The target was UPF0248 protein AYL30_005480, from Candidatus Bathyarchaeota: MPKKPRSREIIEQILWDKRFKAEDYILSYVHRGAVGERRNIPLNRILNVKHSWISFIDEEGVESRIPLHRVVEIRNVKTGRRVWAKASA

The starting binder was an antibody Fv, its heavy (HC) and light (LC) chains each numbered sequentially: VH: DVQLVESGGGLVQPGGSLRLSCTVSGISVSDIHMTWVRQAPGKGLEYIGYINKKGTTNYADSVKGRFTISKDTSKNTVYLQMNSLRAEDTAVYYCARFMQNNIRLDLWGQGTLVTVSS VL: DIQMTQSPSTLSASVGDRVTITCQSSQNDFGIRRLSWYQQKPGKAPKLLIYWAYRLQSGVPSRFSGSGSGTEFTLTISSLQPDDFATYYCAGLGPGIRWTFGQGTKLEIK

Here is the predicted structure of the unmutated complex.
């Protein structure tokens, strides 16, 4: 059976493949370890994608970085389709 | 339609001061991240400084401590205050919008000339 | 600080030619989303052409294209038009939302 893609692979596909409009996708992540606190970033604000972390420009225009293991969901905002989600524990 | 217009350039003596304005139309300056870029005559483009939409700034090392970026929401204007001016500060000064979406300087003003000379 | 090195400094070409301008980043871990290309005509402000190294800004003719990865990037004009004689700059976004520009490439009519 094919392996479930990692979040990084989906992010890279959306950013590299010209058929995708990165502005149509958002990424949700757990922020600062607070229970239930999530933040969203549009994929068109991502600067770097590395093996264990991503960097992006936040809403305030500041460069920020998060570990990839904090990503919980990637969704198309036009269709509502979840293109990736973290597996349930 | 968003537009940026620089003003306030002119002739100034070394050691003098000058304040440039970047007047924004079509959008509130509170919704814009602004970059200042200069170009000495016959030379390339040089980053000067940045102010985010909430007023946080940073500066190129060449101007840090001498130049200050601020904004006035009532006049929808970003300012570049230039102190202790030197001959090497002679340039056309542009303001340009930084778009965090898609990471670009997508809109530029037409520039204002500053000449620092005895 | 990140340095952006363009080549050539000057390029002479004829209408209809295919031209390529290169830009190299001093930072090994630079990333394509930090790279954009600008056109400037004498007495005018720079104009954005390409962002994310290869994405075309709205309203820019499709004869312009960008490519590259890692530290090396190119701007290509597939069939040069009279309106394309100008100076071209690459720009790299560094830490702290600081931009570094290449020194420019002047594209002149042959």
């Amino acid at each position: 059976m094919p392996k479930k893609p990692r979040s990084r692979e989906i992010i890279e596909q959306i950013l590299w493949d010209k058929r995708f409009k990165a502005e149509d996708y958002i990424l949700s992540y757990v922020h600062r370890g607070a229970v239930g606190e999530r933040r969203n970033i549009p994929l068109n604000r991502i600067l770097n994608v590395k093996h264990s972390w991503i960097s992006f420009i936040d809403e305030e225009g500041v460069e920020s970085r998060i570990p990839l293991h904090r990503v919980v969901e990637i969704r198309n905002v036009k269709t509502g389709r979840r293109v990736w989600a973290k597996a349930s524990a | 339609d968003v537009q940026l217009v620089e003003s306030g350039g002119g002739l100034v003596q070394p050691g003098g001061s000058l304040r440039l304005s970047c007047t924004v139309s079509g959008i509130s300056v509170s919704d814009i991240h602004m970059t200042w870029v200069r170009q000495a005559p016959g030379k390339g483009l040089e980053y000067i400084g940045y102010i985010n939409k909430k007023g946080t700034t940073n500066y190129a090392d060449s101007v840090k401590g001498r130049f200050t970026i601020s904004k006035d929401t009532s006049k929808n204007t970003v300012y570049l205050q230039m102190n202790s001016l030197r001959a090497e500060d002679t340039a056309v000064y542009y303001c340009a919008r930084f778009m965090q979406n898609n990471i670009r300087l997508d809109l530029w003003g037409q520039g204002t000339l500053v000449t620092v000379s005895s | 600080d990140i340095q952006m090195t363009q080549s050539p400094s000057t390029l002479s070409a004829s209408v209809g030619d295919r031209v390529t301008i290169t830009c190299q980043s001093s930072q090994n871990d630079f990333g394509i989303r930090r790279l954009s290309w600008y056109q400037q005509k004498p007495g005018k402000a720079p104009k954005l052409l390409i962002y994310w190294a290869y994405r075309l800004q709205s309203g820019v003719p499709s004869r312009f294209s960008g490519s590259g990865s890692g530290t090396e990037f190119t701007l290509t004009i597939s069939s040069l038009q009279p309106d394309d004689f100008a100076t071209y700059y690459c720009a790299g976004l560094g830490p702290g939302i600081r931009w570094t520009f290449g020194q420019g490439t002047k594209l002149e009519i042959k």

Every structure and outcome here came from computation, and none was confirmed by experiment.

Trial 1 was HC N102P, in CDR-H3. Benchmarked against the baseline, meaning the best design so far, it ranked lower for predicted binding. The asparagine had rested against target N44, their backbones joined by a hydrogen bond, whereas proline only grazed that residue. Proline has no backbone NH and restricts a loop's shape, and either could explain the lost bond.

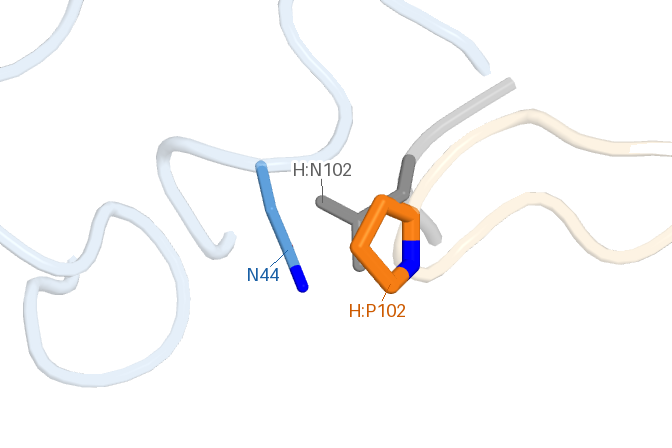
HC N102P beside target N44, with the old side chain in gray, the new one in orange and the target in blue. Only one of the repeated predictions is pictured each time, with dashes for its possible hydrogen bonds; the text counts only contacts that most of the models share.

Trial 2, the CDR-L3 replacement LC G94A, left predicted binding about as it was. Glycine had only brushed target E63, and alanine found no lasting contact, so the extra methyl group seemed to have little to offer. Glycine stayed.

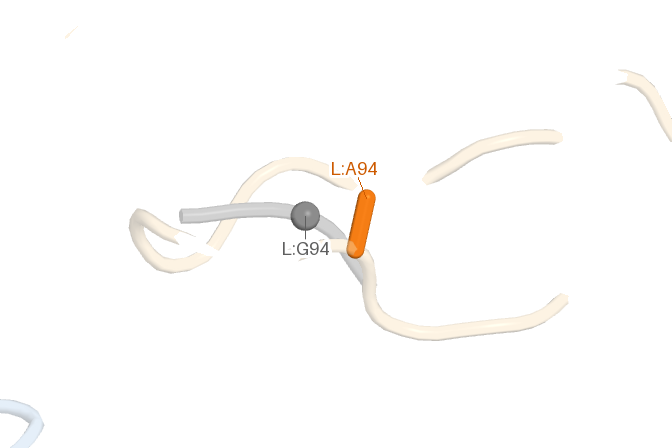
LC G94A, with no target residue near enough to be drawn.

Trial 3 paired LC F30I with LC R33W in CDR-L1. This variant was predicted to bind more strongly, and it became the baseline. Position 30 gave up its backbone hydrogen bond to target N48. At position 33, tryptophan kept arginine's contact with target L15 and the hydrogen bonds to the I46 and L47 backbones, while also lying against W16 and L47. A broad aromatic ring plausibly suited that hydrophobic patch, though this trial alone could not divide the credit between the replacements.

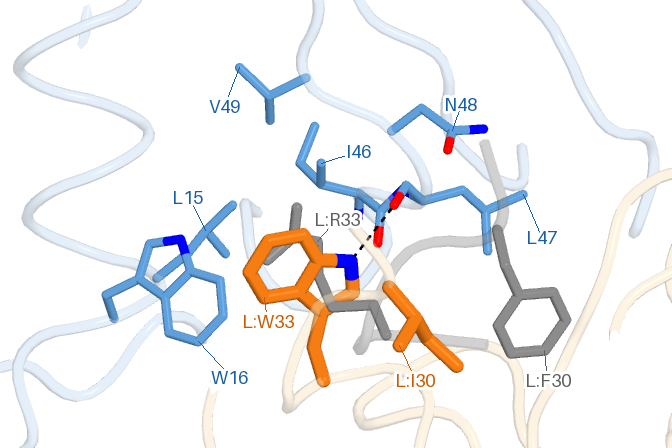
LC F30I and LC R33W with target L15, W16, I46, L47, N48 and V49.

With LC I32M in trial 4, the computed affinity stayed roughly where it was. Both side chains leaned on target W16 from CDR-L1, so one hydrophobic residue apparently did the job as well as the other. The baseline kept isoleucine.

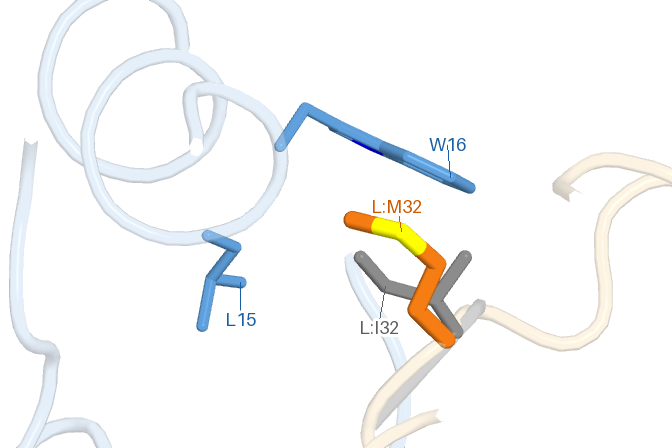
LC I32M with target L15 and W16.

In trial 5, in the presence of HC N101D, modelled binding appeared enhanced. This CDR-H3 asparagine had touched target N44 and R45 and hydrogen-bonded to the latter. Aspartate traded those contacts for a salt bridge to R45. Adding a negative charge opposite an arginine, with almost no change in size, was the likely benefit, and the replacement was carried forward.

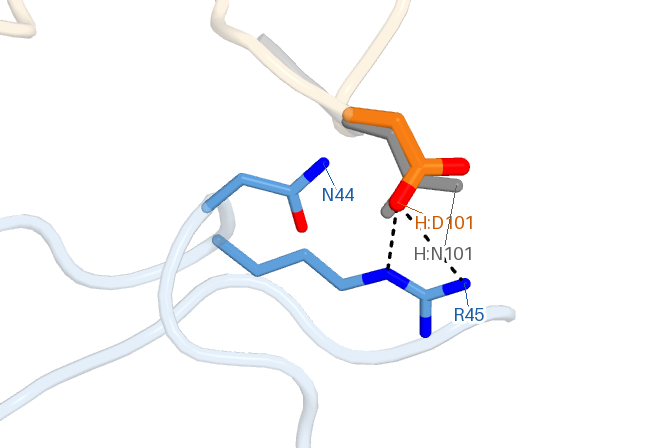
HC N101D with target N44 and R45.

Trial 6 was LC Y54F, in CDR-L2, and against the baseline it ranked lower for predicted binding. The ring lay against target K18 with or without its hydroxyl, and neighbouring LC R55 even gained contacts with target F20 and K21. So the contacts did not explain the decline. Tyrosine stayed.

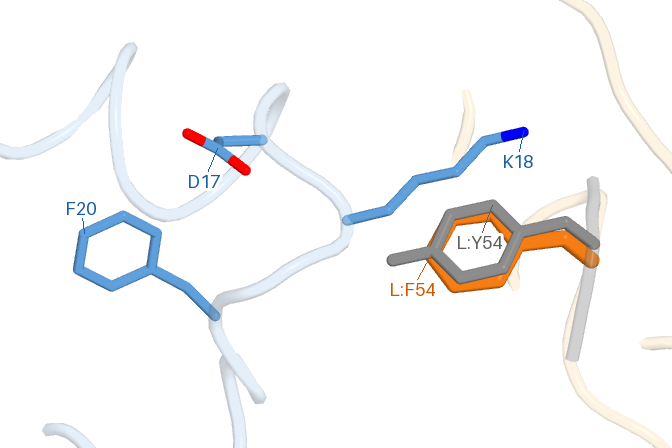
LC Y54F with target D17, K18 and F20.

Trial 7, the CDR-H3 replacement HC I103L, strengthened predicted binding and joined the baseline. Isoleucine had skimmed target N44, I46 and L47. Leucine also reached R45 and I57, though just as lightly, while LC L93 settled against target L47. Moving the side chain's branch point may have let the surrounding hydrophobic residues fit together better.

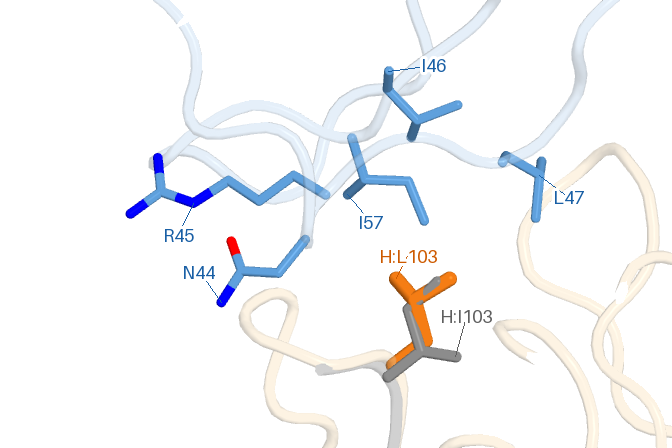
HC I103L with target N44, R45, I46, L47 and I57.

In trial 8, the CDR-H1 variant HC H33F was expected to bind about as strongly as the baseline. Histidine had covered target E60 and G61, and phenylalanine kept only G61. Nearby, CDR-H2 exchanged its hydrogen bonds to those residues for new ones, and HC K54 lost its salt bridge to target E60. Gains and losses perhaps cancelled, and histidine was retained.

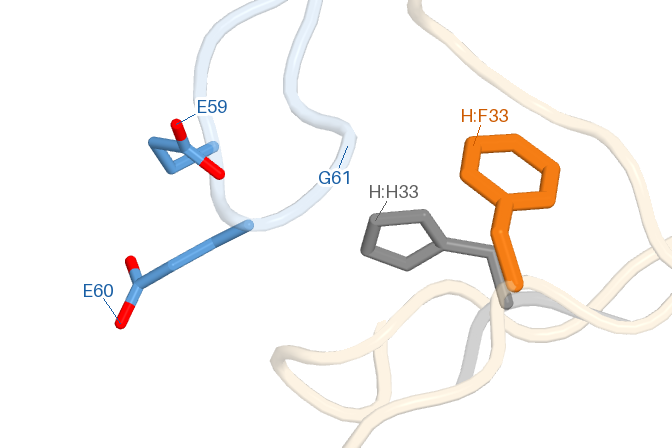
HC H33F with target E59, E60 and G61.

With HC N102K in trial 9, the predicted affinity fell sharply. Asparagine's hydrogen bonds and close fit with target N44 disappeared, and lysine made only glancing contact with target E23. Next door, HC D101 lost its salt bridge to target R45. The long, charged side chain seemed to have unsettled this stretch of CDR-H3, and it was not kept.

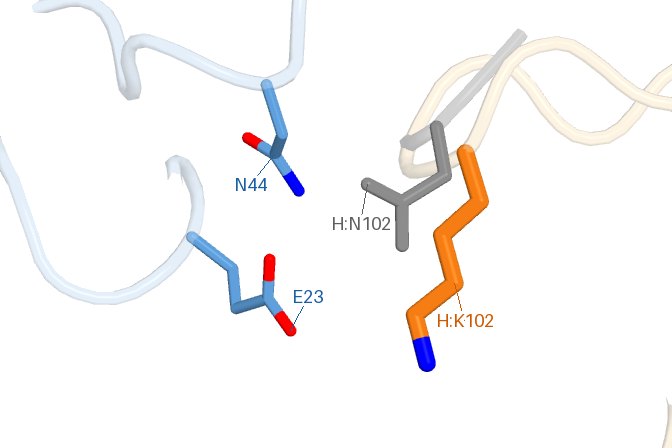
HC N102K with target E23 and N44.

In trial 10, with HC H33A present, computed binding appeared diminished. Alanine no longer held target E60 or G61, and the hydrogen bonds from HC Y50 and HC N52 to their backbones went too. Since phenylalanine had been tolerated, the position probably needed the bulk of a ring more than histidine's polarity. The baseline stood.

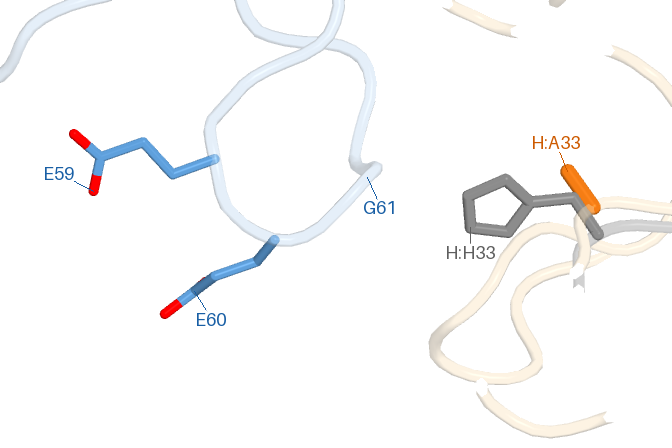
HC H33A with target E59, E60 and G61.

Trial 11 was the reversion LC W33R, which ranked far below the baseline for predicted binding. Arginine lay against target L15 and I46, but lost tryptophan's packing with W16 and L47 and the hydrogen bond to the I46 backbone. Because LC I30 remained, this isolated position 33 and suggested that tryptophan had driven the gain in trial 3. Tryptophan stayed.

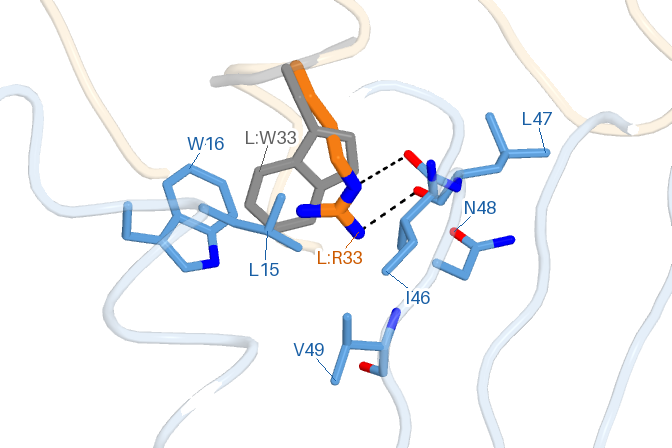
LC W33R with target L15, W16, I46, L47, N48 and V49.

Trial 12, the CDR-L2 replacement LC R55F, greatly weakened modelled binding and was dropped. Arginine had formed a salt bridge with target E23, whereas phenylalanine merely brushed K18 and F20. LC W33 also lost its hydrogen bond to the backbone of target I46. An uncharged ring was apparently a poor substitute for the charge pair.

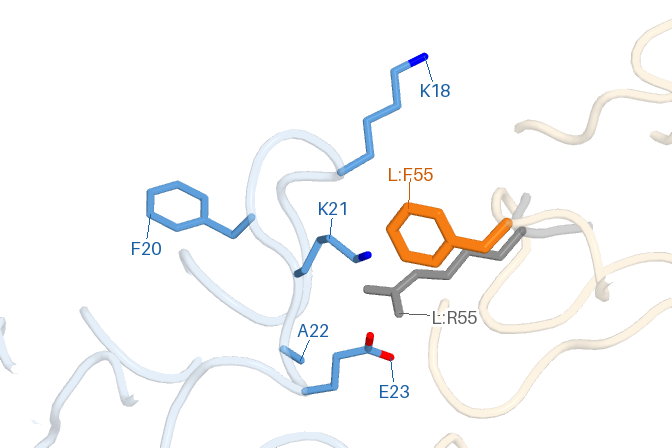
LC R55F with target K18, F20, K21, A22 and E23.

In trial 13, the CDR-H2 variant HC N52S was predicted to bind about as strongly as the baseline. Serine preserved the hydrogen bond to the backbone of target E60 and the contact with G61, so a smaller polar residue seemed sufficient. As in trial 8, the HC K54 salt bridge vanished without evident cost. Asparagine remained.

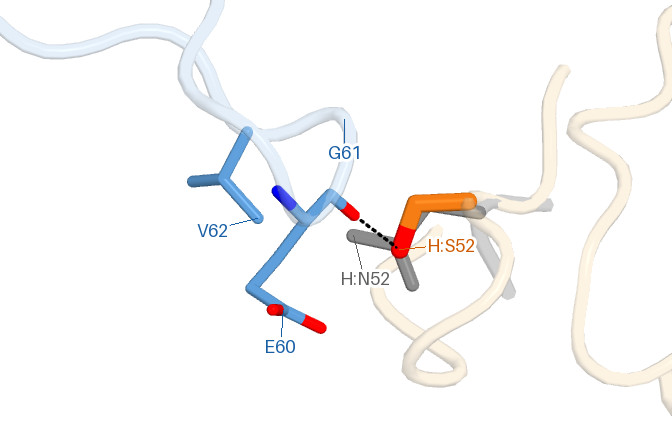
HC N52S with target E60, G61 and V62.

With LC L93E in trial 14, the computed affinity fell steeply. This CDR-L3 leucine had nestled against target L47. The variant could not be placed reliably on the target, so its contacts were unknown, but putting a carboxylate in a hydrophobic spot was a plausible cause. Leucine was kept.

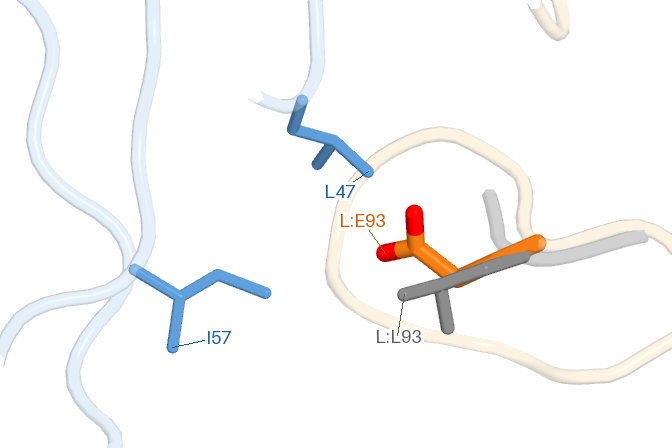
LC L93E, laid onto the earlier design's pose, with target L47 and I57.

In trial 15, in the presence of LC P95L, predicted binding appeared essentially unaffected. Proline had lightly touched target L47, N48 and E63, and leucine just reached N48 and E63. This CDR-L3 position seemed peripheral, and the baseline did not change.

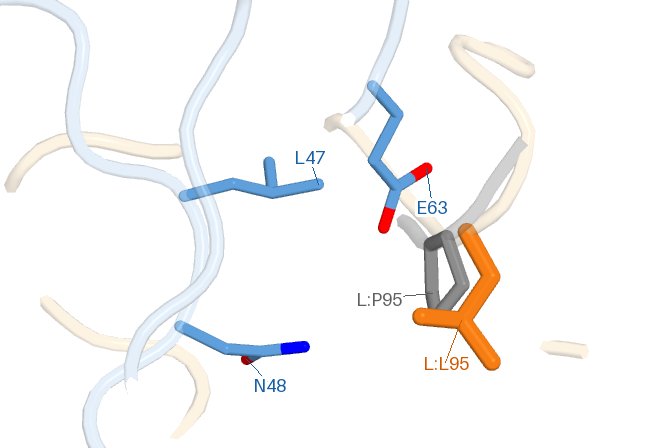
LC P95L with target L47, N48 and E63.

Trial 16 combined HC D101G with LC W33R. Benchmarked against the baseline, it ranked far lower for predicted binding. Glycine could not form the salt bridge to target R45, and arginine kept only the contact with target L15. LC L93 also came away from target L47. The reversion had already been very costly alone, so glycine's share was unclear. Neither replacement was adopted.

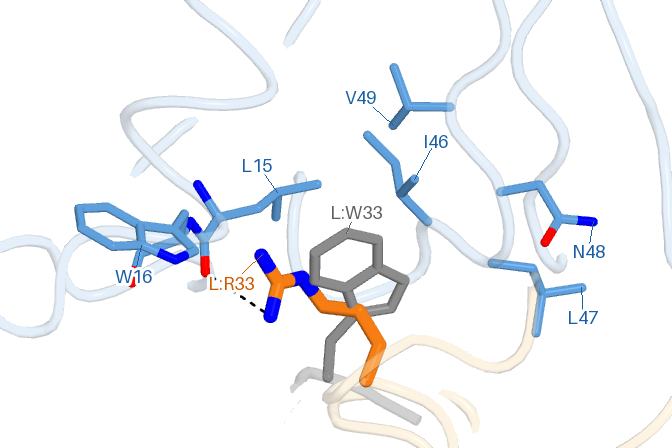
LC W33R, from trial 16, with target L15, W16, I46, L47, N48 and V49.

Trial 17, the CDR-H3 replacement HC N102S, weakened predicted binding and was set aside. Serine made no lasting contact with the target, and a new backbone hydrogen bond from HC D101 to target N44 apparently did not compensate. Proline, lysine and serine had all lost this position's hold on N44, suggesting that asparagine's particular length and amide group mattered.

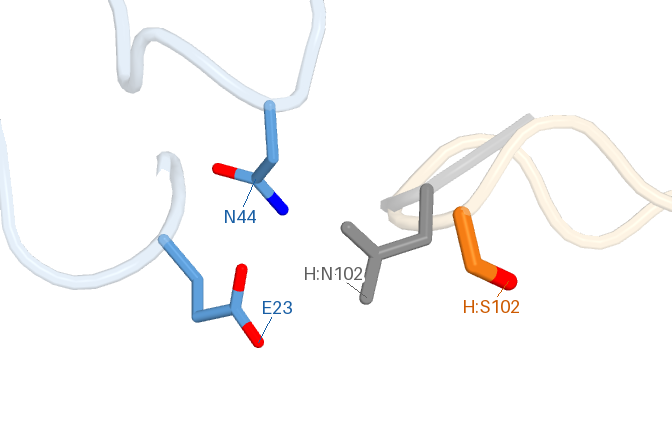
HC N102S with target E23 and N44.

The best design therefore carried HC N101D, HC I103L, LC F30I and LC R33W. It ranked far above the start for predicted binding, with a confidently modelled interface, and its sequence was: VH: DVQLVESGGGLVQPGGSLRLSCTVSGISVSDIHMTWVRQAPGKGLEYIGYINKKGTTNYADSVKGRFTISKDTSKNTVYLQMNSLRAEDTAVYYCARFMQDNLRLDLWGQGTLVTVSS VL: DIQMTQSPSTLSASVGDRVTITCQSSQNDIGIWRLSWYQQKPGKAPKLLIYWAYRLQSGVPSRFSGSGSGTEFTLTISSLQPDDFATYYCAGLGPGIRWTFGQGTKLEIK

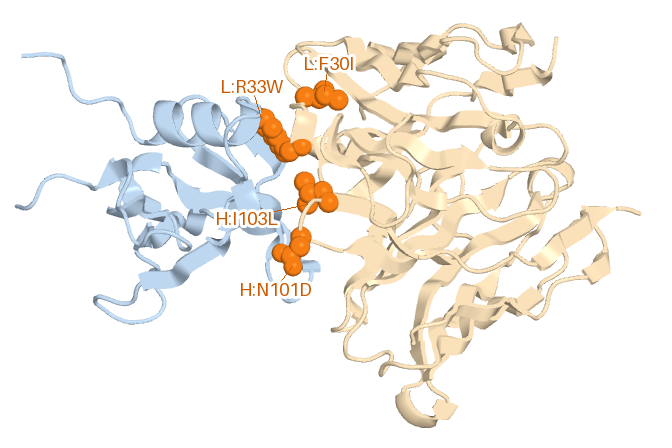
The whole final complex, with the target in pale blue, the binder in pale orange and side chains that differ from the start as orange spheres.

So what did this target want from a binder? The predictions favored hydrophobic cover for target L15, W16 and L47, from tryptophan at LC 33 and leucine at LC 93, with leucine preferred to isoleucine at HC 103. They also favored matched polar partners: aspartate at HC 101 for target R45, asparagine at HC 102 for target N44, and arginine at LC 55 for target E23. A ring at HC 33 suited the target loop around E60, and tyrosine was preferred to phenylalanine at LC 54, for reasons that remained unclear.

LC 32, LC 94, LC 95 and HC 52 each tolerated the one alternative tried. What the predictions advised against was putting a charge at LC 33 or LC 93, removing the charge at LC 55, shrinking HC 33 to alanine, or disturbing the asparagine at HC 102.